# Design review: a nanobody against an HTH cro/C1-type domain-containing protein from Pseudomonadota

Target sequence: MSALIQDSPSPDIVLAKAVLAAREQLGMTQQELADIVGVDRSAVSRWKGAGLRVNSKTGELALLLVRIYRALFALFGGNLEDMRHFLRTDNHHLGGVPLQLMEQVQGLVQVVEYLDAIRGKV

Starting nanobody (VHH): EVQLVESGGGLVQPGGSLRLSCAASGFTFSNYYMSWVRQAPGKGLEWIGRISYSGKANYNPSLKSLVTISRDNSKNTLYLQMNSLRAEDTATYYCAREVVRYDYDGDDDEVEYDYWGQGTTVTVSS

The two are predicted to dock like this:
Amino acid sequence: MSALIQDSPSPDIVLAKAVLAAREQLGMTQQELADIVGVDRSAVSRWKGAGLRVNSKTGELALLLVRIYRALFALFGGNLEDMRHFLRTDNHHLGGVPLQLMEQVQGLVQVVEYLDAIRGKV
Amino acid sequence: EVQLVESGGGLVQPGGSLRLSCAASGFTFSNYYMSWVRQAPGKGLEWIGRISYSGKANYNPSLKSLVTISRDNSKNTLYLQMNSLRAEDTATYYCAREVVRYDYDGDDDEVEYDYWGQGTTVTVSS
């Protein structure tokens, strides 16, 4: 029965896959992702094989990014061009360009909260 | 038209300090990662470091203790502070604008520079 145990992905591998997929869909470079979650770019390159620890500060920031991705996907109906445009365009309500604000933890949280509020006003 | 203009180079004694500036115009400066690169006489280009939109810098490990990169987005200006200068730091110093490359298939993004300044020359000599 060892194959079934080895085939079950750890939460760390699942998070790594989710955040890397979000990076790709949102049109972010690996360096931009690294700067948002507070690691060296080389750490991002290693996540594919080694995973990203869910129970870590980096993991918490990565979960917020995945949450941003999911919110953008819901808001824009999966239109990647519109989702990418949102991240790179000045937003009056946020007081800056979302991708730039996200380099600070406070800004990352503000973007999450803004998107959640917009989704909640349906 | 995109322009990058370095300034602040000159003659400095060993152990001295120097701050270089790069004035940017013709684009939204805050939307770009920026790099410093140098070229010693008769040598190839050597990457010094890069700086993110909000000022997070990454450095060439061999130069990390000698340099500090900063930016002032309100003044459209990139800076390079150099300390404890040595004769081997004699070079032409360039600022460069990074192009964002989107790579769906790779683990690594390729970094390209689409605009360069003319360079400013630093000479470290007694």
């Amino acid at each position: 029965m060892s194959a079934l145990i080895q085939d079950s992905p750890s939460p760390d591998i699942v998070l790594a896959k989710a955040v890397l997929a979000a990076r790709e869909q949102l049109g972010m470079t690996q360096q931009e992702l690294a700067d948002i979650v507070g690691v060296d770019r080389s750490a991002v390159s290693r996540w594919k094989g080694a995973g990203l620890r869910v129970n870590s500060k980096t993991g918490e920031l990565a979960l917020l990014l995945v949450r941003i991705y999911r919110a953008l996907f819901a808001l824009f109906g999966g239109n990647l061009e519109d989702m990418r445009h949102f991240l790179r365009t000045d937003n009056h309500h946020l007081g800056g360009v979302p991708l730039q604000l996200m380099e600070q933890v406070q800004g990352l949280v503000q973007v999450v909260e803004y998107l959640d509020a917009i989704r909640g006003k349906v | 038209e995109v322009q990058l203009v370095e300034s602040g180079g000159g003659l400095v004694q060993p152990g001295g300090s120097l701050r270089l500036s790069c004035a940017a115009s013709g684009f939204t400066f805050s939307n770009y990662y920026m790099s410093w690169v140098r070229q010693a006489p008769g040598k190839g280009l050597e990457w010094i470091g890069r700086i993110s939109y909000s000022g997070k810098a990454n450095y060439n490990p061999s130069l990390k203790s000698l340099v500090t990169i900063s930016r002032d987005n309100s003044k459209n200006t990139l800076y390079l502070q150099m300390n404890s200068l040595r004769a081997e730091d004699t070079a032409t110093y360039y600022c460069a604008r990074e192009v964002v490359r989107y790579d769906y298939d790779g683990d690594d993004d390729e970094v390209e520079y689409d605009y360069w300044g003319q360079g400013t020359t630093v000479t470290v000599s007694s």

The site was largely helical, taking in target Q30, Q31, E32, D35 and R41 along with target R84, Q100 and E103. The binder's CDR1 and CDR2 loops met the acidic part, around target E32, D35 and E103, while CDR3 reached toward the two arginines. Residues are numbered sequentially along each chain, not by an antibody scheme. All structures and binding outcomes here were computed, and none was checked by experiment.

## 1. S52->N

With S52->N, the predicted interface was likely worse than that of the starting design. In CDR2, S52 had hydrogen-bonded to target E103, and the variant could not be placed reliably. Asparagine can also donate a hydrogen bond, but its longer side chain may not have fitted the space.

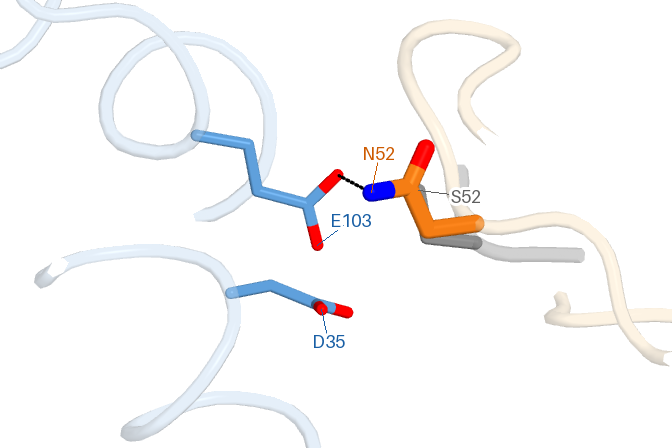
S52->N, with the old side chain in gray, the new one in orange, and target D35 and E103 in blue. Dashes in these pictures mark polar contacts in a single prediction; the text goes by what most predictions agree on, which may be fewer bonds.

## 2. S54->G + Y104->E

The S54->G + Y104->E variant showed poorer predicted binding. In CDR2, S54 had held target E103 through both backbone and side chain, while Y104 in CDR3 had lain against target R84 and hydrogen-bonded to it. No dependable complex emerged, and the effects of the two swaps could not be separated.

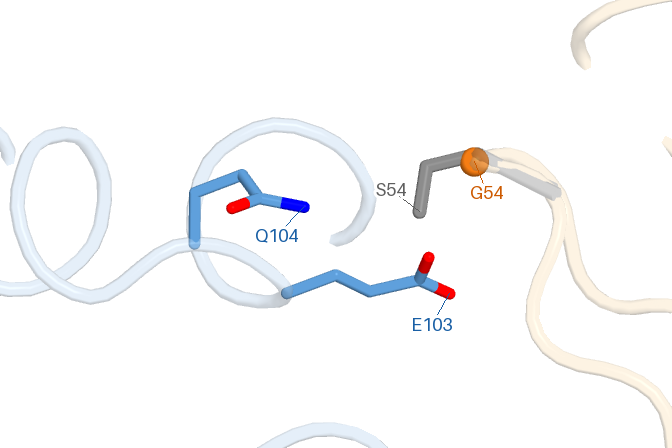
S54->G beside target E103 and Q104.

## 3. D108->E

Once D108->E was made, the modelled interaction stayed about as it was. In CDR3, D108 had only grazed target Q30, whereas the longer glutamate formed a salt bridge with target R41. The new charge pair brought no evident gain, and the swap was not kept.

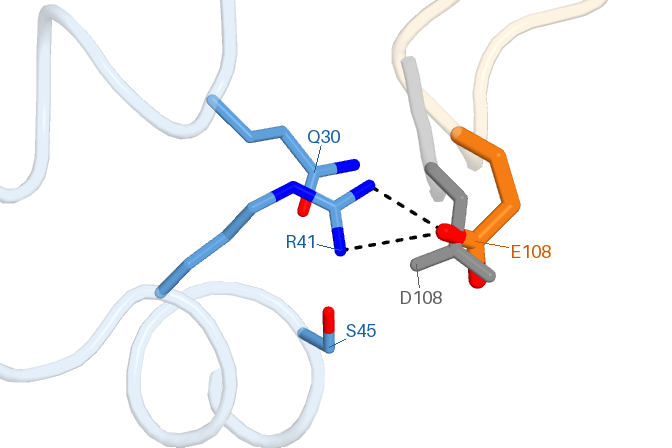
D108->E with target Q30, R41 and S45.

## 4. S54->D

Modelled with the target, the S54->D variant seemed a weaker binder, with no clear binding position. Aspartate replaced a hydroxyl that had bonded to target E103 with a negative charge, which probably repelled that glutamate. The starting design remained the best design so far.

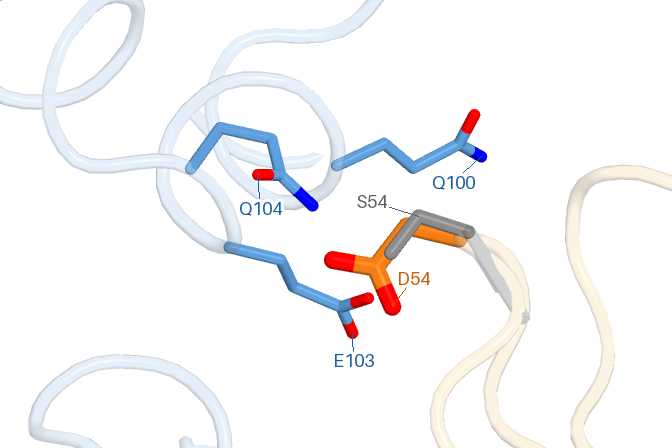
S54->D laid onto the earlier design's pose, with target Q100, E103 and Q104.

## 5. Y102->F + Y104->E

Comparing Y102->F + Y104->E with the starting design gave the variant a large predicted advantage. Both CDR3 tyrosines had rested on target R84. Now F102 lay against target M28 and T29, and E104 had no lasting partner. Binder V100 also gained contact with target T29, and the backbone of binder D107 hydrogen-bonded to target R23.

The loop appeared to have resettled, perhaps because a ring without a hydroxyl suited the surface around target M28, though neither swap was tested alone. Both were carried forward.

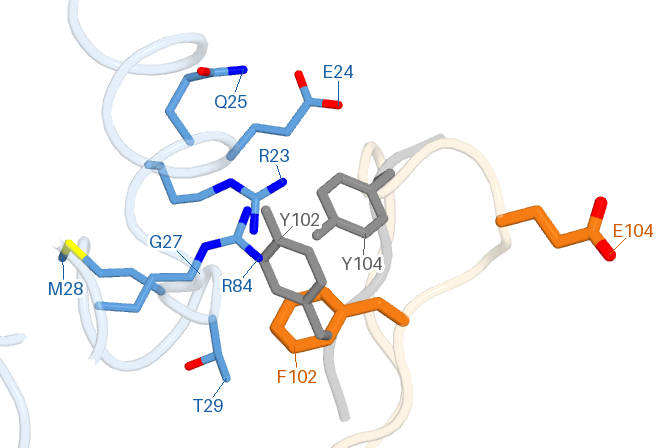
Y102->F + Y104->E with target R23, E24, Q25, G27, M28, T29 and R84.

## 6. Y53->K + V100->L

For Y53->K + V100->L, the computed interface was likely far worse than that of the best design so far. In CDR2, Y53 had hydrogen-bonded to target E32 and R88 and nestled against target E32, L99, Q100 and E103. Binder V100 had touched target T29. The variant found no convincing fit. Lysine may have been a poor substitute for the broad ring, or the larger leucine may have crowded CDR3.

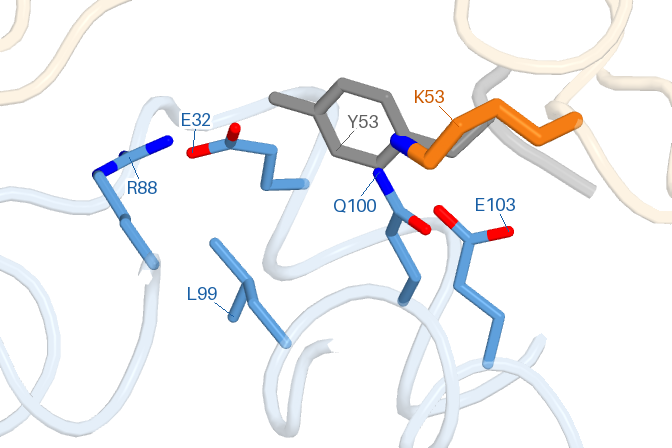
Y53->K among target E32, R88, L99, Q100 and E103.

## 7. Y53->R + D109->Y

The Y53->R + D109->Y variant showed much poorer predicted binding and had no reliable placement. Besides the Y53 ring, it gave up D109 in CDR3, which had formed salt bridges with target R23 and R41 and sat against target T29 and Q30. Two well-connected positions changed together, so either could have caused the drop.

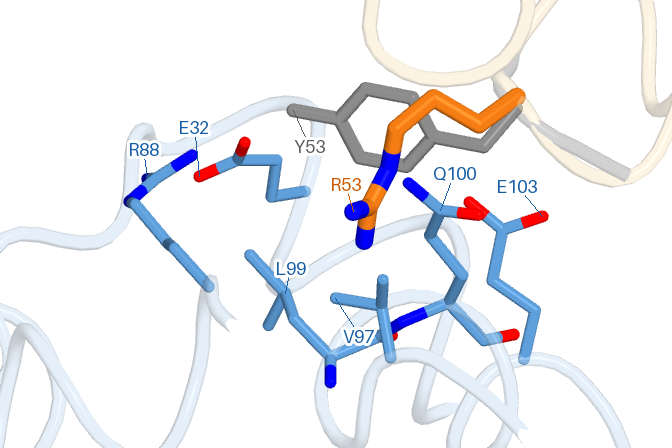
Y53->R laid onto the earlier design's pose, with target E32, R88, V97, L99, Q100 and E103.

## 8. S52->A + K56->G

Once S52->A + K56->G was introduced, the modelled interaction was severely undermined. Binder S52 had bonded to target E103, and K56, also in CDR2, to the backbone of target D35 and E103. Neither replacement has a side chain that can donate a hydrogen bond, which plausibly explains why no trustworthy complex emerged.

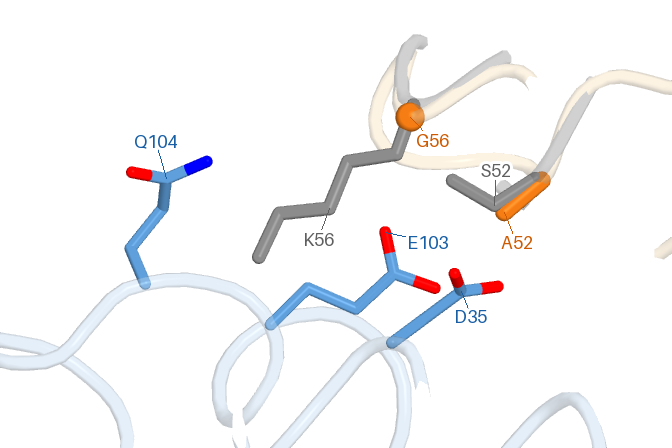
S52->A + K56->G laid onto the earlier design's pose, with target D35, E103 and Q104.

## 9. Y53->K + F102->L

Modelled in complex, the Y53->K + F102->L variant seemed a far weaker binder, and its position was uncertain. It lost one ring beside target E32 and Q100 and another beside target M28 and T29. Every variant with a positive residue at binder position 53 had fared badly despite the nearby target acids, although each carried a second swap.

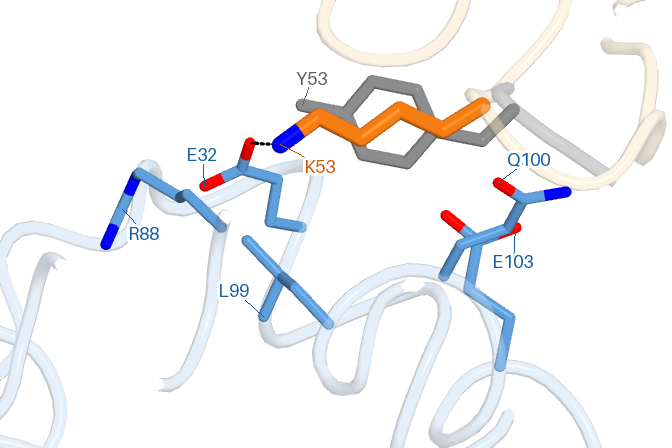
Y53->K with target E32, R88, L99, Q100 and E103.

## 10. D105->G

D105->G against the best design so far was roughly a tie in predicted binding. In CDR3, D105 had merely brushed target E24, and glycine made a backbone hydrogen bond to it. Binder F102 traded target T29 for E24, while the backbones of binder G106 and D107 lost their bonds to target R23. Gains and losses may have cancelled, and D105 was retained.

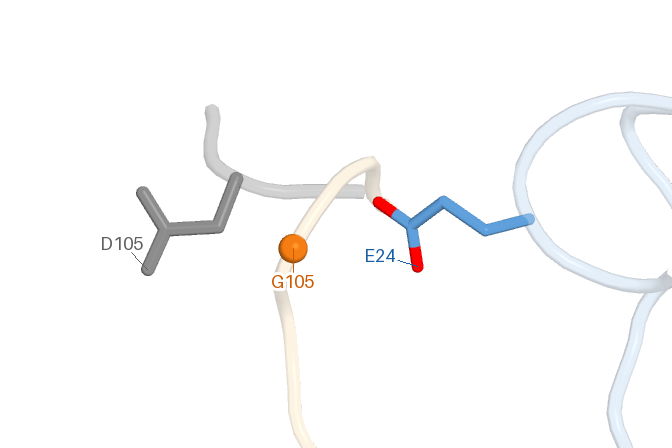
D105->G beside target E24.

## 11. S54->G + D103->Q

With S54->G + D103->Q, the predicted interface was likely worse than that of the best design so far. Glycine kept the backbone bond to target E103 but lost serine's side-chain bond and packing. In CDR3, Q103 gained a backbone bond to target R23, where D103 had had no stable contact.

Elsewhere, binder G106 and D107 let go of target R23, binder D109 lost its salt bridge to target R41, and binder E104 approached the like-charged target E24. The decline could have come from either loop.

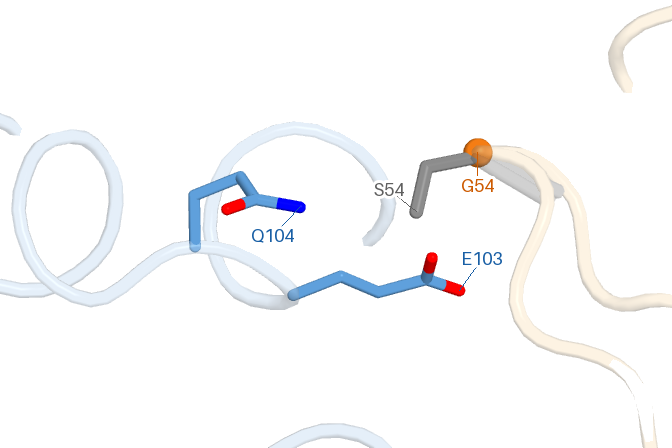
S54->G with target E103 and Q104.

## 12. Y33->N + D107->G

The Y33->N + D107->G variant showed far poorer computed binding, without a well-defined complex. In CDR1, Y33 had covered target Q31 and E32 and hydrogen-bonded to target D35. In CDR3, D107 had made a salt bridge with target K48 and a backbone bond to target R23. Asparagine probably lacked tyrosine's reach, and glycine removed the charge, but their shares of the loss were unknown.

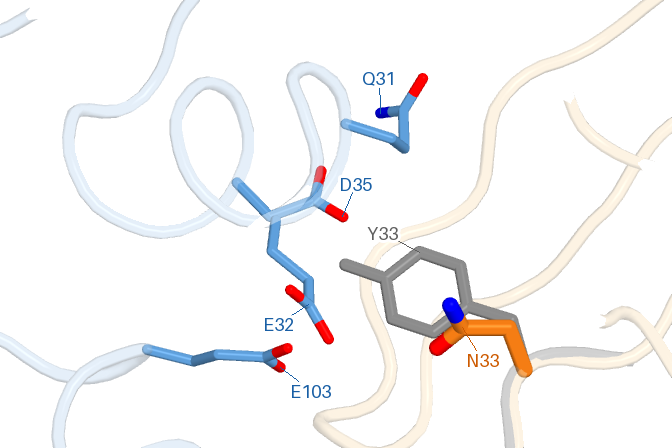
Y33->N laid onto the earlier design's pose, with target Q31, E32, D35 and E103.

## 13. N31->D + F102->L

Once N31->D + F102->L was made, the predicted interaction was greatly weakened. In CDR1, D31 preserved the hydrogen bond to target Q100. Binder L102, however, touched target G27 in place of M28 and T29. Binder V100 left target T29, and binder D107 lost target R23 and K48. These losses pointed toward the missing ring, though an added negative charge near the target's acidic patch could also have contributed.

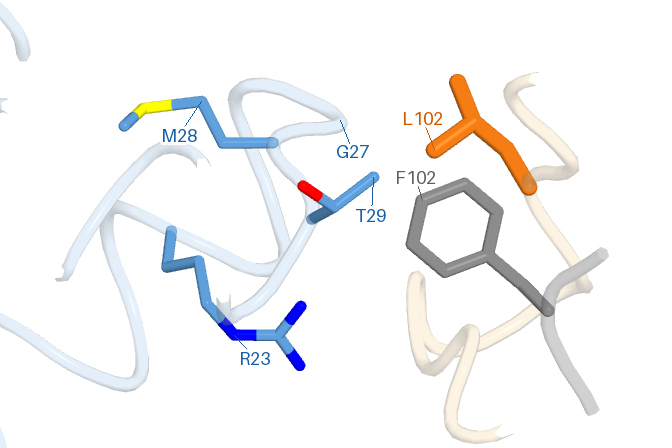
F102->L with target R23, G27, M28 and T29.

## 14. D105->R + D109->Q

As modelled, the D105->R + D109->Q variant seemed a much weaker binder and could not be positioned with confidence. Binder D105 had scarcely met target E24, but binder D109 had paired with target R23 and R41. Neutral glutamine cannot form those salt bridges, and a less negative CDR3 may have suited the arginines poorly.

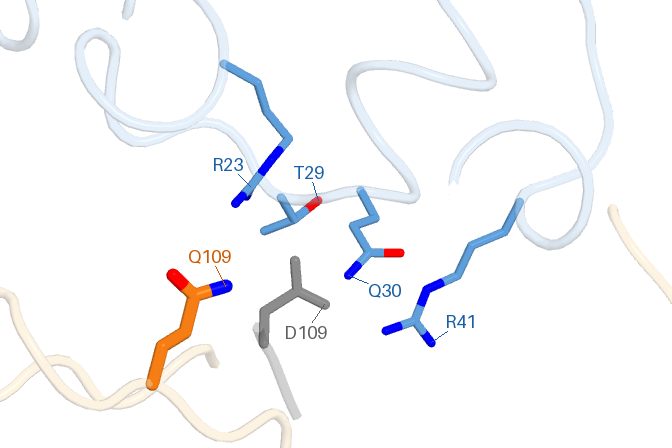
D109->Q laid onto the earlier design's pose, with target R23, T29, Q30 and R41.

## 15. V100->H + Y113->R

Between V100->H + Y113->R and the best design so far, the predicted advantage went to the variant. In CDR3, H100 leaned on target Q31, whereas valine had met target T29. Position 113 made no persistent contact before or after. Binder F102 left target T29 and gained R23 and E24, and binder E104 formed a salt bridge with target R84. Backbone bonds from binder S30 to target Q100 and binder G106 to target R23 disappeared.

A polar ring may suit a glutamine neighbour, but an indirect effect of R113 could not be excluded. Both swaps were carried forward.

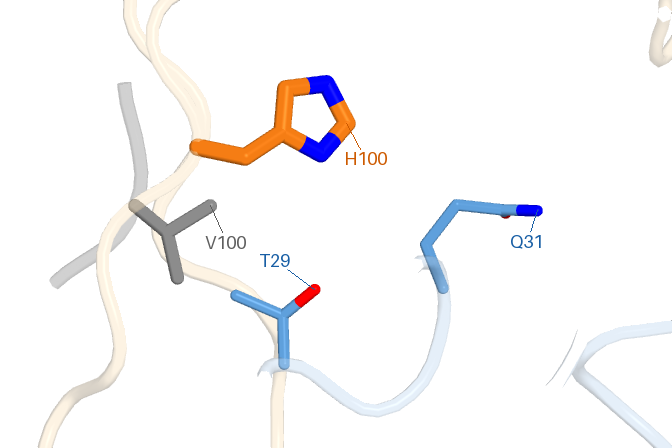
V100->H with target T29 and Q31.

## 16. D103->Q

With D103->Q, the computed interface was likely better than that of the best design so far. Binder D103 had lacked a consistent partner, while Q103 hydrogen-bonded through its backbone to target R23. The salt bridge from binder E104 to target R84 was lost. Since the new bond used the backbone, removing a charge may have helped by letting this acidic loop settle differently.

The swap was kept. Its result also cast suspicion on S54->G in variant 11, although the surrounding design differed.

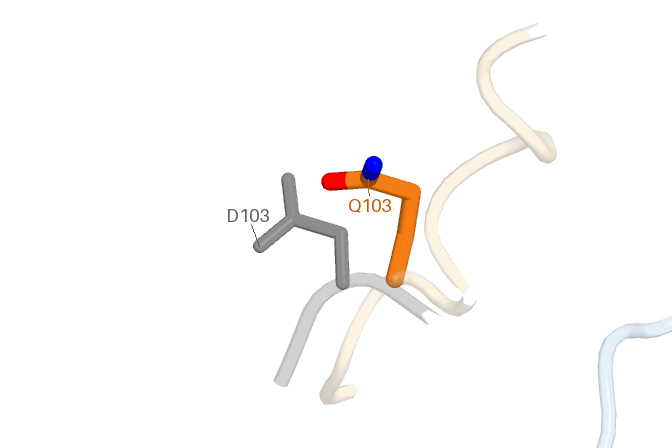
D103->Q, with no target residue near enough to be drawn.

## 17. S54->A + F102->Y

The S54->A + F102->Y variant showed poorer predicted binding. Alanine retained the backbone bond and packing at target E103 but lost the hydroxyl's bonds to target E103 and Q104. Binder Y102 kept phenylalanine's contacts with target R23, E24 and G27 and added target M28. Losing the serine hydroxyl would fit all the results at position 54, though tyrosine could have shared the blame. Neither swap was kept.

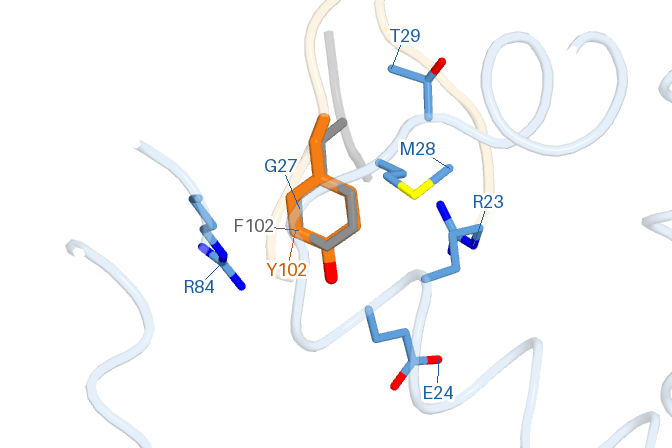
F102->Y with target R23, E24, G27, M28, T29 and R84.

## The final design and what the target wants

Variant 16 was the best overall, carrying V100->H + Y102->F + D103->Q + Y104->E + Y113->R, all in CDR3. It was predicted to bind far better than the starting design, with moderate confidence in its modelled interface.

Final sequence: EVQLVESGGGLVQPGGSLRLSCAASGFTFSNYYMSWVRQAPGKGLEWIGRISYSGKANYNPSLKSLVTISRDNSKNTLYLQMNSLRAEDTATYYCAREVHRFQEDGDDDEVERDYWGQGTTVTVSS

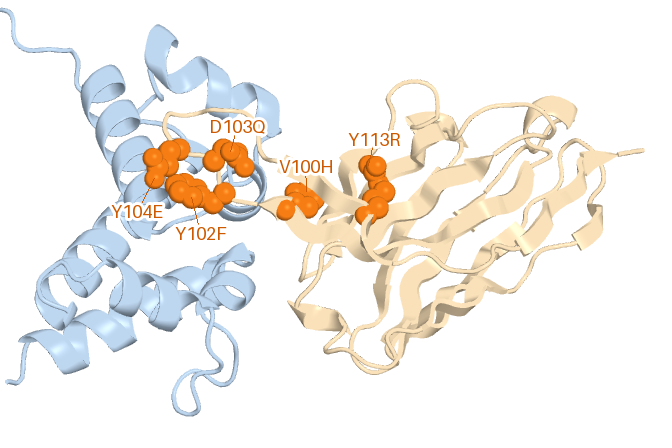
The whole final complex, with the target in pale blue, the binder in pale orange and the side chains that differ from the start as orange spheres.

At target E32, D35 and E103, the predictions favored a binder offering aromatic rings and hydrogen-bond donors: tyrosines at 33 and 53, serines at 52 and 54, and lysine at 56. Binder N31 and N58 added bonds to target Q100 and Q31. Of these positions, only the serines were tested by single swaps.

In CDR3, the predictions favored F102 against target R23, E24 and G27, neutral Q103 beside it, and H100 on target Q31, with the caveat that F102 arrived with E104 and H100 with R113. They also favored keeping the binder's acidic D107 to D109 stretch near target Q30 and R41, although its salt bridges shifted between designs. Glycine at 105 and glutamate at 108 were tolerated without gain.

The predictions argued against asparagine at binder position 52 and aspartate at 54. On the weaker evidence of paired swaps, they also argued against removing either serine hydroxyl, shortening Y33 or K56, exchanging Y53 for a positive residue, putting leucine at 102, or stripping the charge from D107 or D109.